# Mutational analysis of a nanobody designed against archaeal ribosomal protein uL18

A surface that mixes hydrophobic side chains with arginine and lysine poses two problems for a binder: covering the nonpolar patches, and accommodating the positive charges beside them. The site examined here was such a surface, formed by helices and adjoining strands of the archaeal large ribosomal subunit protein uL18. All structures and binding effects were computed rather than measured, and they may be mistaken.

Target sequence: MKKTKTRISYHRKKSGKTNYKKRLALLKSQKDRLTIRRSNKYVMLQIIKYEPAGDKVLVSVSSSVLLRLGWKYSCKNIPACYLTGLLFGKTASEKKLKEAVLDLGLQTPIKGSRLYATLKGVVDSGLKVPCSEEVFPNEERITGKHISEKILKDFESIKTKITK

Starting nanobody (VHH), 118 residues: QVQLVEYGGGSVQAGGYLRLSCVASGSDDVFFEMGWYRQAPGKERELVASILMFGSPKYADSVKGRFTISRDNAKNTVYLQMNSLKPEDTAVYYCAAMSLSGRGWDYWGQGTQVTVSS

Predicted structure:
């Protein structure tokens, strides 16, 4: 039996090499970076510009603002993440930002996840963020129809408020 | 370091008008929502009007049709045009703002007095 690549060996290679390659590519691109972070109750998006004196946050949006639009469900579920991404991209467009590159830091995202639901909203808003369409949740999950018809109705209402 | 400052308060006769403005400083960001609250003596502070960064004003029933809220995102300024004023509109008017990353009305002004004489 082949000695499995020990947990120590595999772990060091994976963590060190993968993170360094992604970080270096982002710095070389010189493009503004889109970050998506989760807190206990909310998701937060930012566009960050590198500057020698320290990074500058150009746009910052939290899913908590959905409550002001009448959202009454989790602010971290897939529909909320999508709506927050949509609002974020509209906000970025009004600040004349046209593109960004996704910077996940140390996150390892899963296809169909809340993170990719958030990104789908950003992309649908018209902000140019390179990504594969294969990573996004399907429409039923995005709208919350898989949860309930009440969520679907409220999702569409809030989506209309954002895009109006 | 965000600071909201109200302008335009004063005294007028019933049926008159006033225009309030509120200038936000200390932030380069557009606020998600800006609005006006008021508090009459012995009463709780109540929402008068609010407006989202992309429009969509809201009004209390008591002022609908008489007051108009607007905002200038480039100047981080919100306005309240108050027409057909009534003695019941007498109150301290407070400006409030909610950031796009906040969880509620994050910032409040110190208030400006509006007095409507019968």

Residues are numbered sequentially along each chain, without an antibody numbering scheme. Each variant was built from, and compared with, the best design up to that point, termed the parent sequence.

## 1. F32L

Binder Phe32, in CDR1, lay against target Val65, Arg68, Leu69 and Leu87. With F32L, modelled binding dropped, and the mutation was discarded. Leucine kept Val65 and Arg68 but reached neither target leucine. Binder Asp28 and Val30 gained contacts with target Lys95, while the Asp29 salt bridge to Lys95, the Ser101 contact with target Ser60 and the Gly102 hydrogen bond to target Ser64 disappeared. The smaller side chain may have let the binder settle differently.

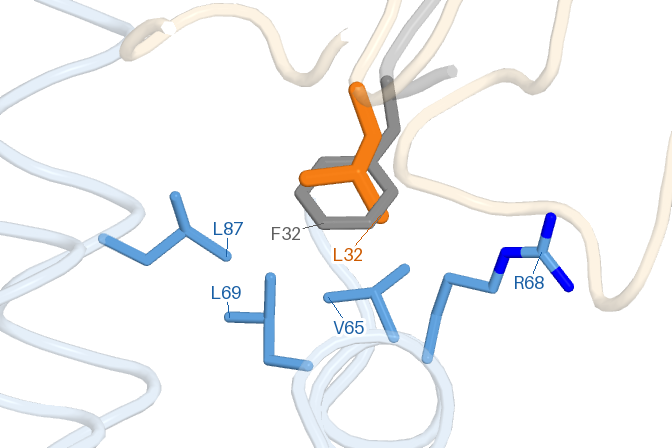
F32L is shown with the old side chain in gray, the new one in orange, and target Val65, Arg68, Leu69 and Leu87 in blue. These views use one predicted model apiece and draw its polar contacts as dashes; the text goes by what most predictions agree on, which may be fewer bonds.

## 2. S101P

Binder Ser101, in CDR3, touched the target strand residues Met44 and Ser60. Given S101P, predicted binding fell sharply, and no reliable complex emerged. Proline removes a backbone NH and restricts the chain, which may have disturbed the backbone hydrogen bond between neighboring Leu100 and target Ser62.

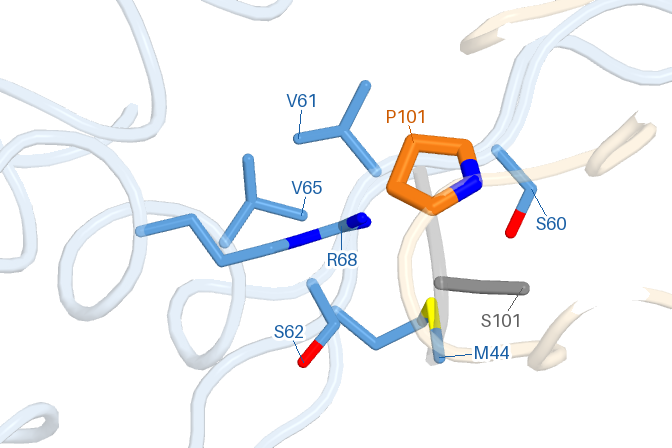
S101P is shown with target Met44, Ser60, Val61, Ser62, Val65 and Arg68.

## 3. E33Q

E33Q altered the CDR1 glutamate that formed a salt bridge with target Arg68. Computed binding deteriorated greatly relative to the parent sequence, and the binder could not be placed with confidence. Because glutamine has nearly the same shape as glutamate, the missing negative charge was the probable cause.

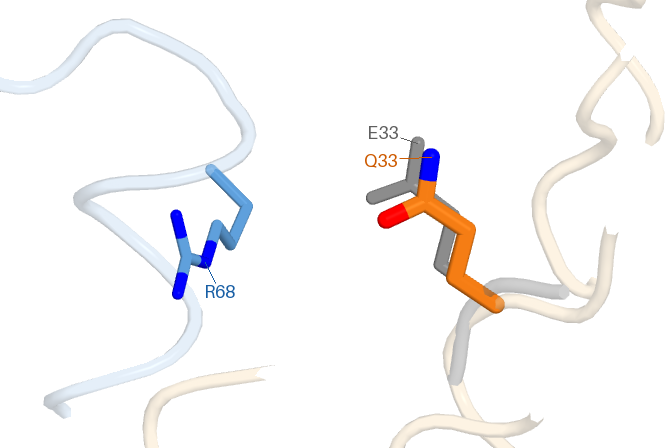
E33Q is shown with target Arg68.

## 4. F32Y

F32Y added a hydroxyl to the binder ring that contacted target Val65, Arg68, Leu69 and Leu87. The prediction was much weaker binding, with no dependable binding mode. The largely hydrophobic patch may have offered neither room nor a hydrogen-bonding partner for the hydroxyl.

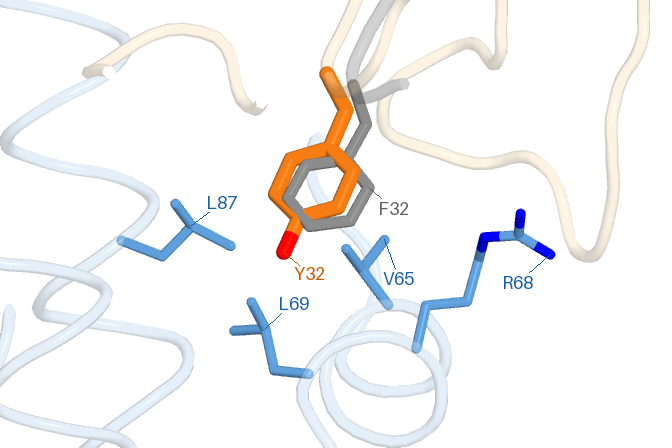
F32Y is shown with target Val65, Arg68, Leu69 and Leu87.

## 5. L52I

L52I changed a CDR2 residue that only grazed target Leu69. The variant was predicted to be on par with the parent sequence, which was kept. Isoleucine remained just as peripheral, although binder Phe54 gained contact with Leu69. So light a contact apparently did not discriminate between the two isomers.

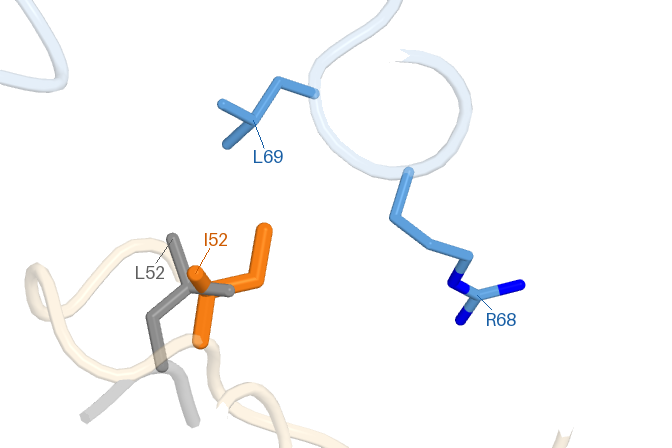
L52I is shown with target Arg68 and Leu69.

## 6. S101T

S101T added a methyl group to the CDR3 serine beside target Met44 and Ser60. Modelled binding rose, and this variant became the parent sequence. Threonine kept both contacts and added target Val61 and Ser62, while binder Glu33 fitted more closely against Arg68. Unlike proline, threonine retains the backbone NH, and its compact, branched side chain probably suited the strand surface.

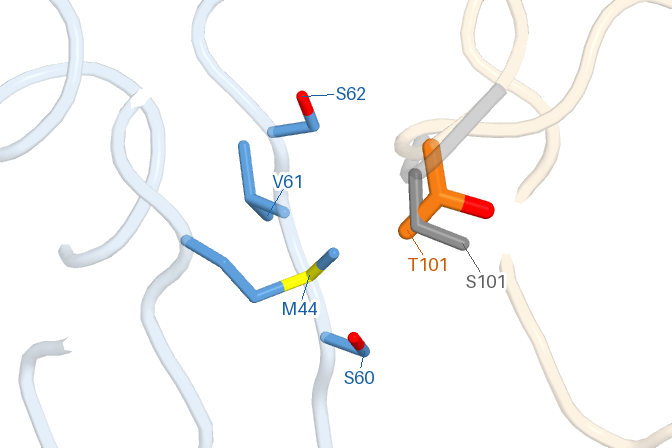
S101T is shown with target Met44, Ser60, Val61 and Ser62.

## 7. F32Y, E33D and G102K

These mutations replaced binder Phe32 on the hydrophobic patch, Glu33 at target Arg68, and Gly102, which made a backbone hydrogen bond to target Ser64. Together they lowered predicted binding steeply and left the complex ill-defined. F32Y had done as much alone, so the effects of shortening the acid and replacing the glycine could not be resolved.

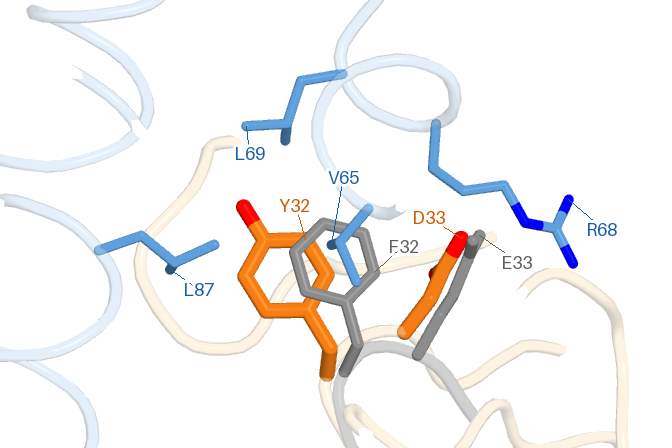
F32Y and E33D are shown with target Val65, Arg68, Leu69 and Leu87.

## 8. F54P

Binder Phe54, in CDR2, rested against target Leu69, Leu87 and Lys161. With F54P, computed binding deteriorated. Proline kept Leu87 and touched Lys90 and Ile162, but lost Leu69 and Lys161. Elsewhere, binder Val30 met target Lys95, Met53 met Leu87, and Asn73 hydrogen-bonded to Glu94, while Glu33 sat less closely against Arg68. These gains apparently did not compensate for the aromatic ring.

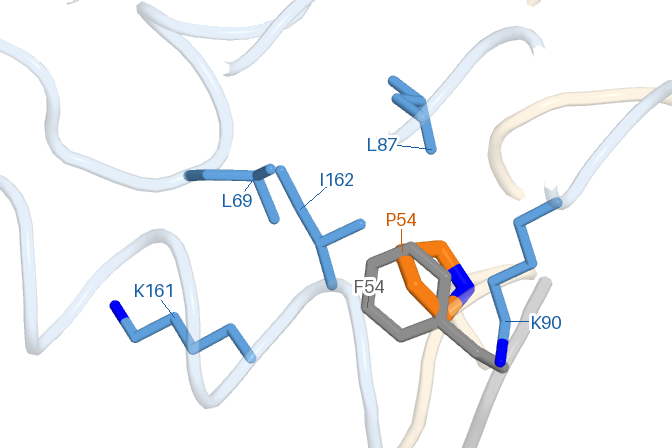
F54P is shown with target Leu69, Leu87, Lys90, Lys161 and Ile162.

## 9. F54Q

F54Q placed a polar amide where the binder ring had met target Leu69, Leu87 and Lys161. Far poorer binding was expected, and no convincing complex formed. Taken with the milder loss for proline, this suggested that the position needed nonpolar surface, which phenylalanine supplied most fully of the three.

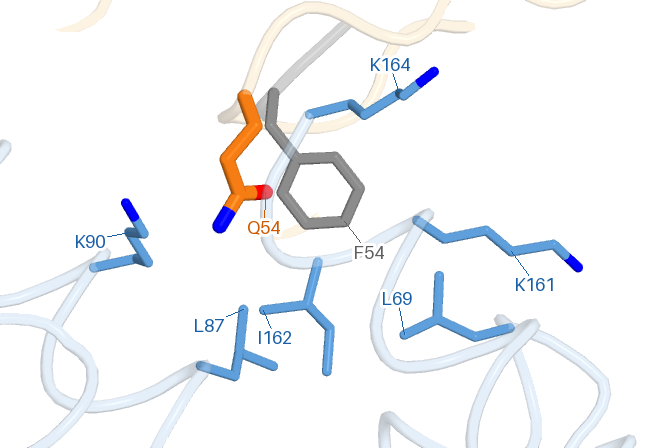
F54Q is shown with target Leu69, Leu87, Lys90, Lys161, Ile162 and Lys164.

## 10. W105E

W105E replaced a CDR3 tryptophan that made only marginal contact with target Arg68. The variant was predicted to bind much more loosely than the parent sequence. Glutamate found no stable partner on the target. Binder Val30 gained target Thr91, but the Asp29–Lys95 salt bridge, the Leu100–Ser62 hydrogen bond and the close fit of Glu33 against Arg68 were lost. These scattered losses suggested that tryptophan helped support the loop.

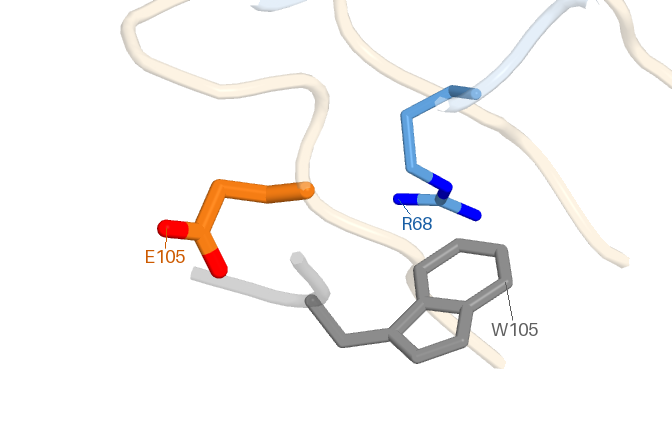
W105E is shown with target Arg68.

## 11. S99P

Binder Ser99, in CDR3, lightly brushed target Val65. With S99P, modelled binding dropped. Proline's contact was equally faint; binder Arg103 gained contact with target Ser64, and Thr101 lost Ser62. These small changes did not clearly explain the result, although a stiffened backbone may have contributed.

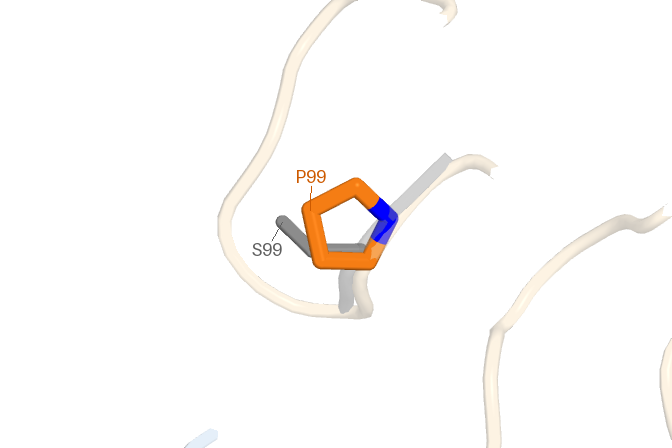
S99P is shown alone, as no target residue was close enough to be drawn.

## 12. F32V, S50E and T101L

Binder Phe32 covered the hydrophobic patch, Ser50 in CDR2 scarcely reached target Arg68, and Thr101 lay along target Met44 and Ser60 to Ser62. Given all three mutations, predicted binding fell markedly, and the binder's position became uncertain. Valine may have underfilled the patch, glutamate may have lacked room, or leucine may have crowded the strand; none was tested separately.

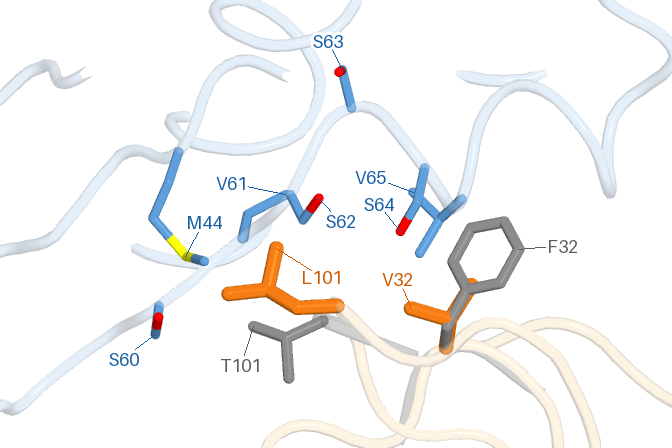
T101L and F32V are shown with the variant laid onto the earlier design's pose, beside target Met44, Ser60, Val61, Ser62, Ser63, Ser64 and Val65.

## 13. D28W, F54W and L100I

Binder Asp28 made a backbone hydrogen bond to target Lys95, Phe54 contacted Leu69, Leu87 and Lys161, and Leu100 touched Val61 and Thr91 while pairing with the Ser62 backbone. With the three mutations, computed binding deteriorated severely and no trustworthy complex remained. Two bulky indoles and a new β-branch could each have spoiled the fit, but their contributions were not isolated.

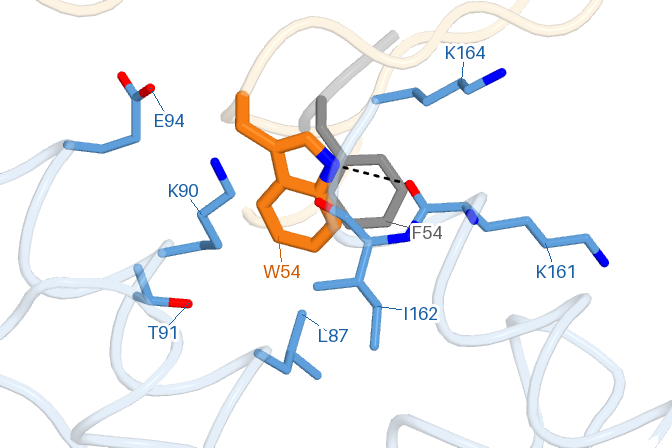
F54W is shown with target Leu87, Lys90, Thr91, Glu94, Lys161, Ile162 and Lys164.

## 14. V30I

V30I lengthened a CDR1 side chain that was just within reach of target Lys95. The prediction was better binding, and the mutation joined S101T in the parent sequence. Isoleucine nestled against both Glu94 and Lys95. The extra carbon probably reached the aliphatic stems of these charged helix residues, which can serve as hydrophobic surface.

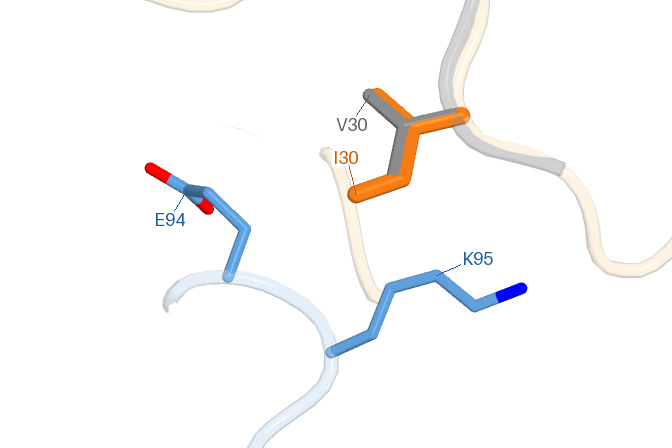
V30I is shown with target Glu94 and Lys95.

## 15. F32L, S56D and G104D

Binder Phe32 contacted target Val65, Arg68, Leu69 and Leu87, Ser56 in CDR2 skimmed target Lys164, and Gly104 in CDR3 had no consistent contact. The triple variant was predicted to bind more tightly and became the parent sequence. Asp104 formed a salt bridge with Arg68, Asp56 lightly touched Lys161, and Leu32 again held only Val65 and Arg68. Binder Met98 lost target Val65, and Thr101 lost Ser62. Since F32L alone had been unfavorable in the starting design, the new salt bridge was a plausible source of the gain, but no variant isolated it.

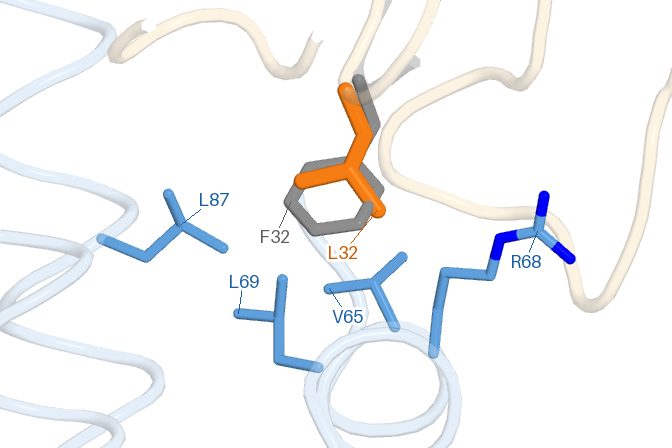
F32L is shown with target Val65, Arg68, Leu69 and Leu87.

## 16. L32K, E33Y and W105K

All three binder positions contacted target Arg68: Leu32, which also touched Val65, Glu33 through its salt bridge, and Trp105. With these mutations, modelled binding dropped drastically, and no credible complex was found. Removing an acid while adding two lysines near an arginine probably caused repulsion, although the individual effects were unknown.

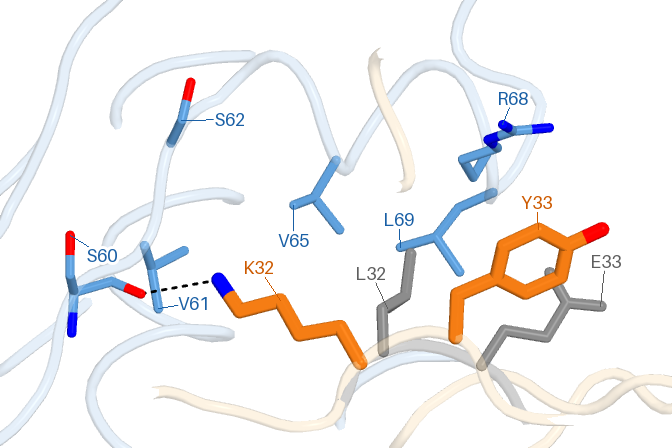
L32K and E33Y are shown with target Ser60, Val61, Ser62, Val65, Arg68 and Leu69.

## 17. D28T

In the parent sequence, binder Asp28 now formed a salt bridge with target Lys95. Given D28T, predicted binding stayed about level, and the mutation was not adopted. Threonine retained only a glancing contact with Lys95. This ion pair apparently contributed little, perhaps because water competed for both charges.

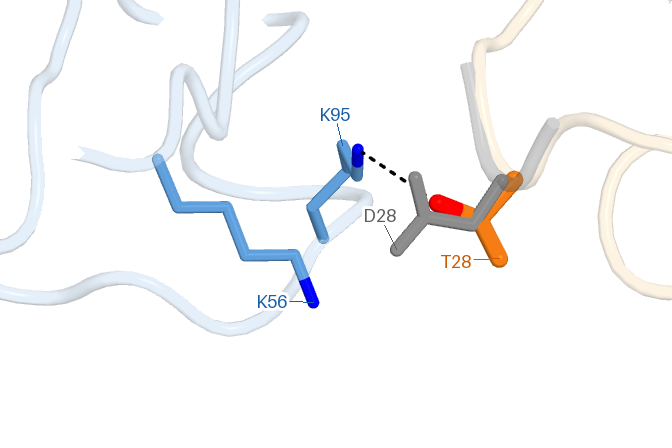
D28T is shown with target Lys56 and Lys95.

## Final design and requirements of the site

The best design was variant 15, carrying V30I, F32L, S56D, S101T and G104D. It had a confidently modelled interface and was predicted to bind far better than the starting nanobody.

Final sequence: QVQLVEYGGGSVQAGGYLRLSCVASGSDDIFLEMGWYRQAPGKERELVASILMFGDPKYADSVKGRFTISRDNAKNTVYLQMNSLKPEDTAVYYCAAMSLTGRDWDYWGQGTQVTVSS

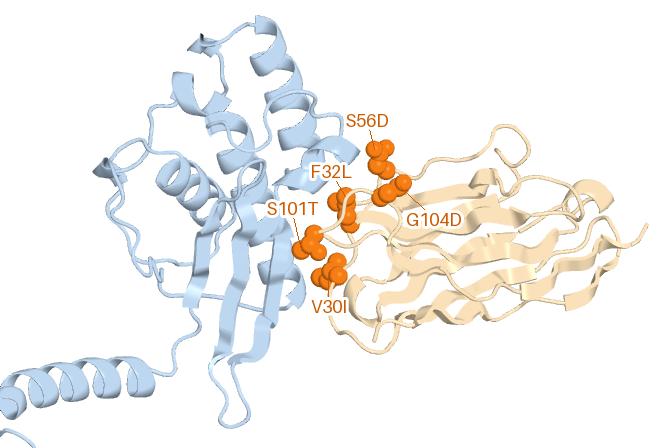
The final complex is shown with the target in pale blue, the binder in pale orange, and side chains that differ from the start as orange spheres.

The predictions favored negative charge at target Arg68, supplied by binder Glu33 and, on less direct evidence, Asp104, with Met98 and Trp105 alongside. They favored nonpolar side chains against the helices: phenylalanine at binder position 54 for target Leu69 and Leu87, isoleucine at 30 for Glu94 and Lys95, and phenylalanine or, in the final context, leucine at 32 for Val65 and Arg68. Along the target strands, they favored a compact threonine at binder position 101, flanked by Leu100 and Gly102 with their backbone hydrogen bonds to target Ser62 and Ser64.

Binder positions 28 and 52 each tolerated the single mutation tested alone. The predictions disfavored neutralizing Glu33, proline at 54, 99 or 101, polar groups such as tyrosine at 32 or glutamine at 54, and exchanging Trp105 for an acid, even with target Arg68 nearby.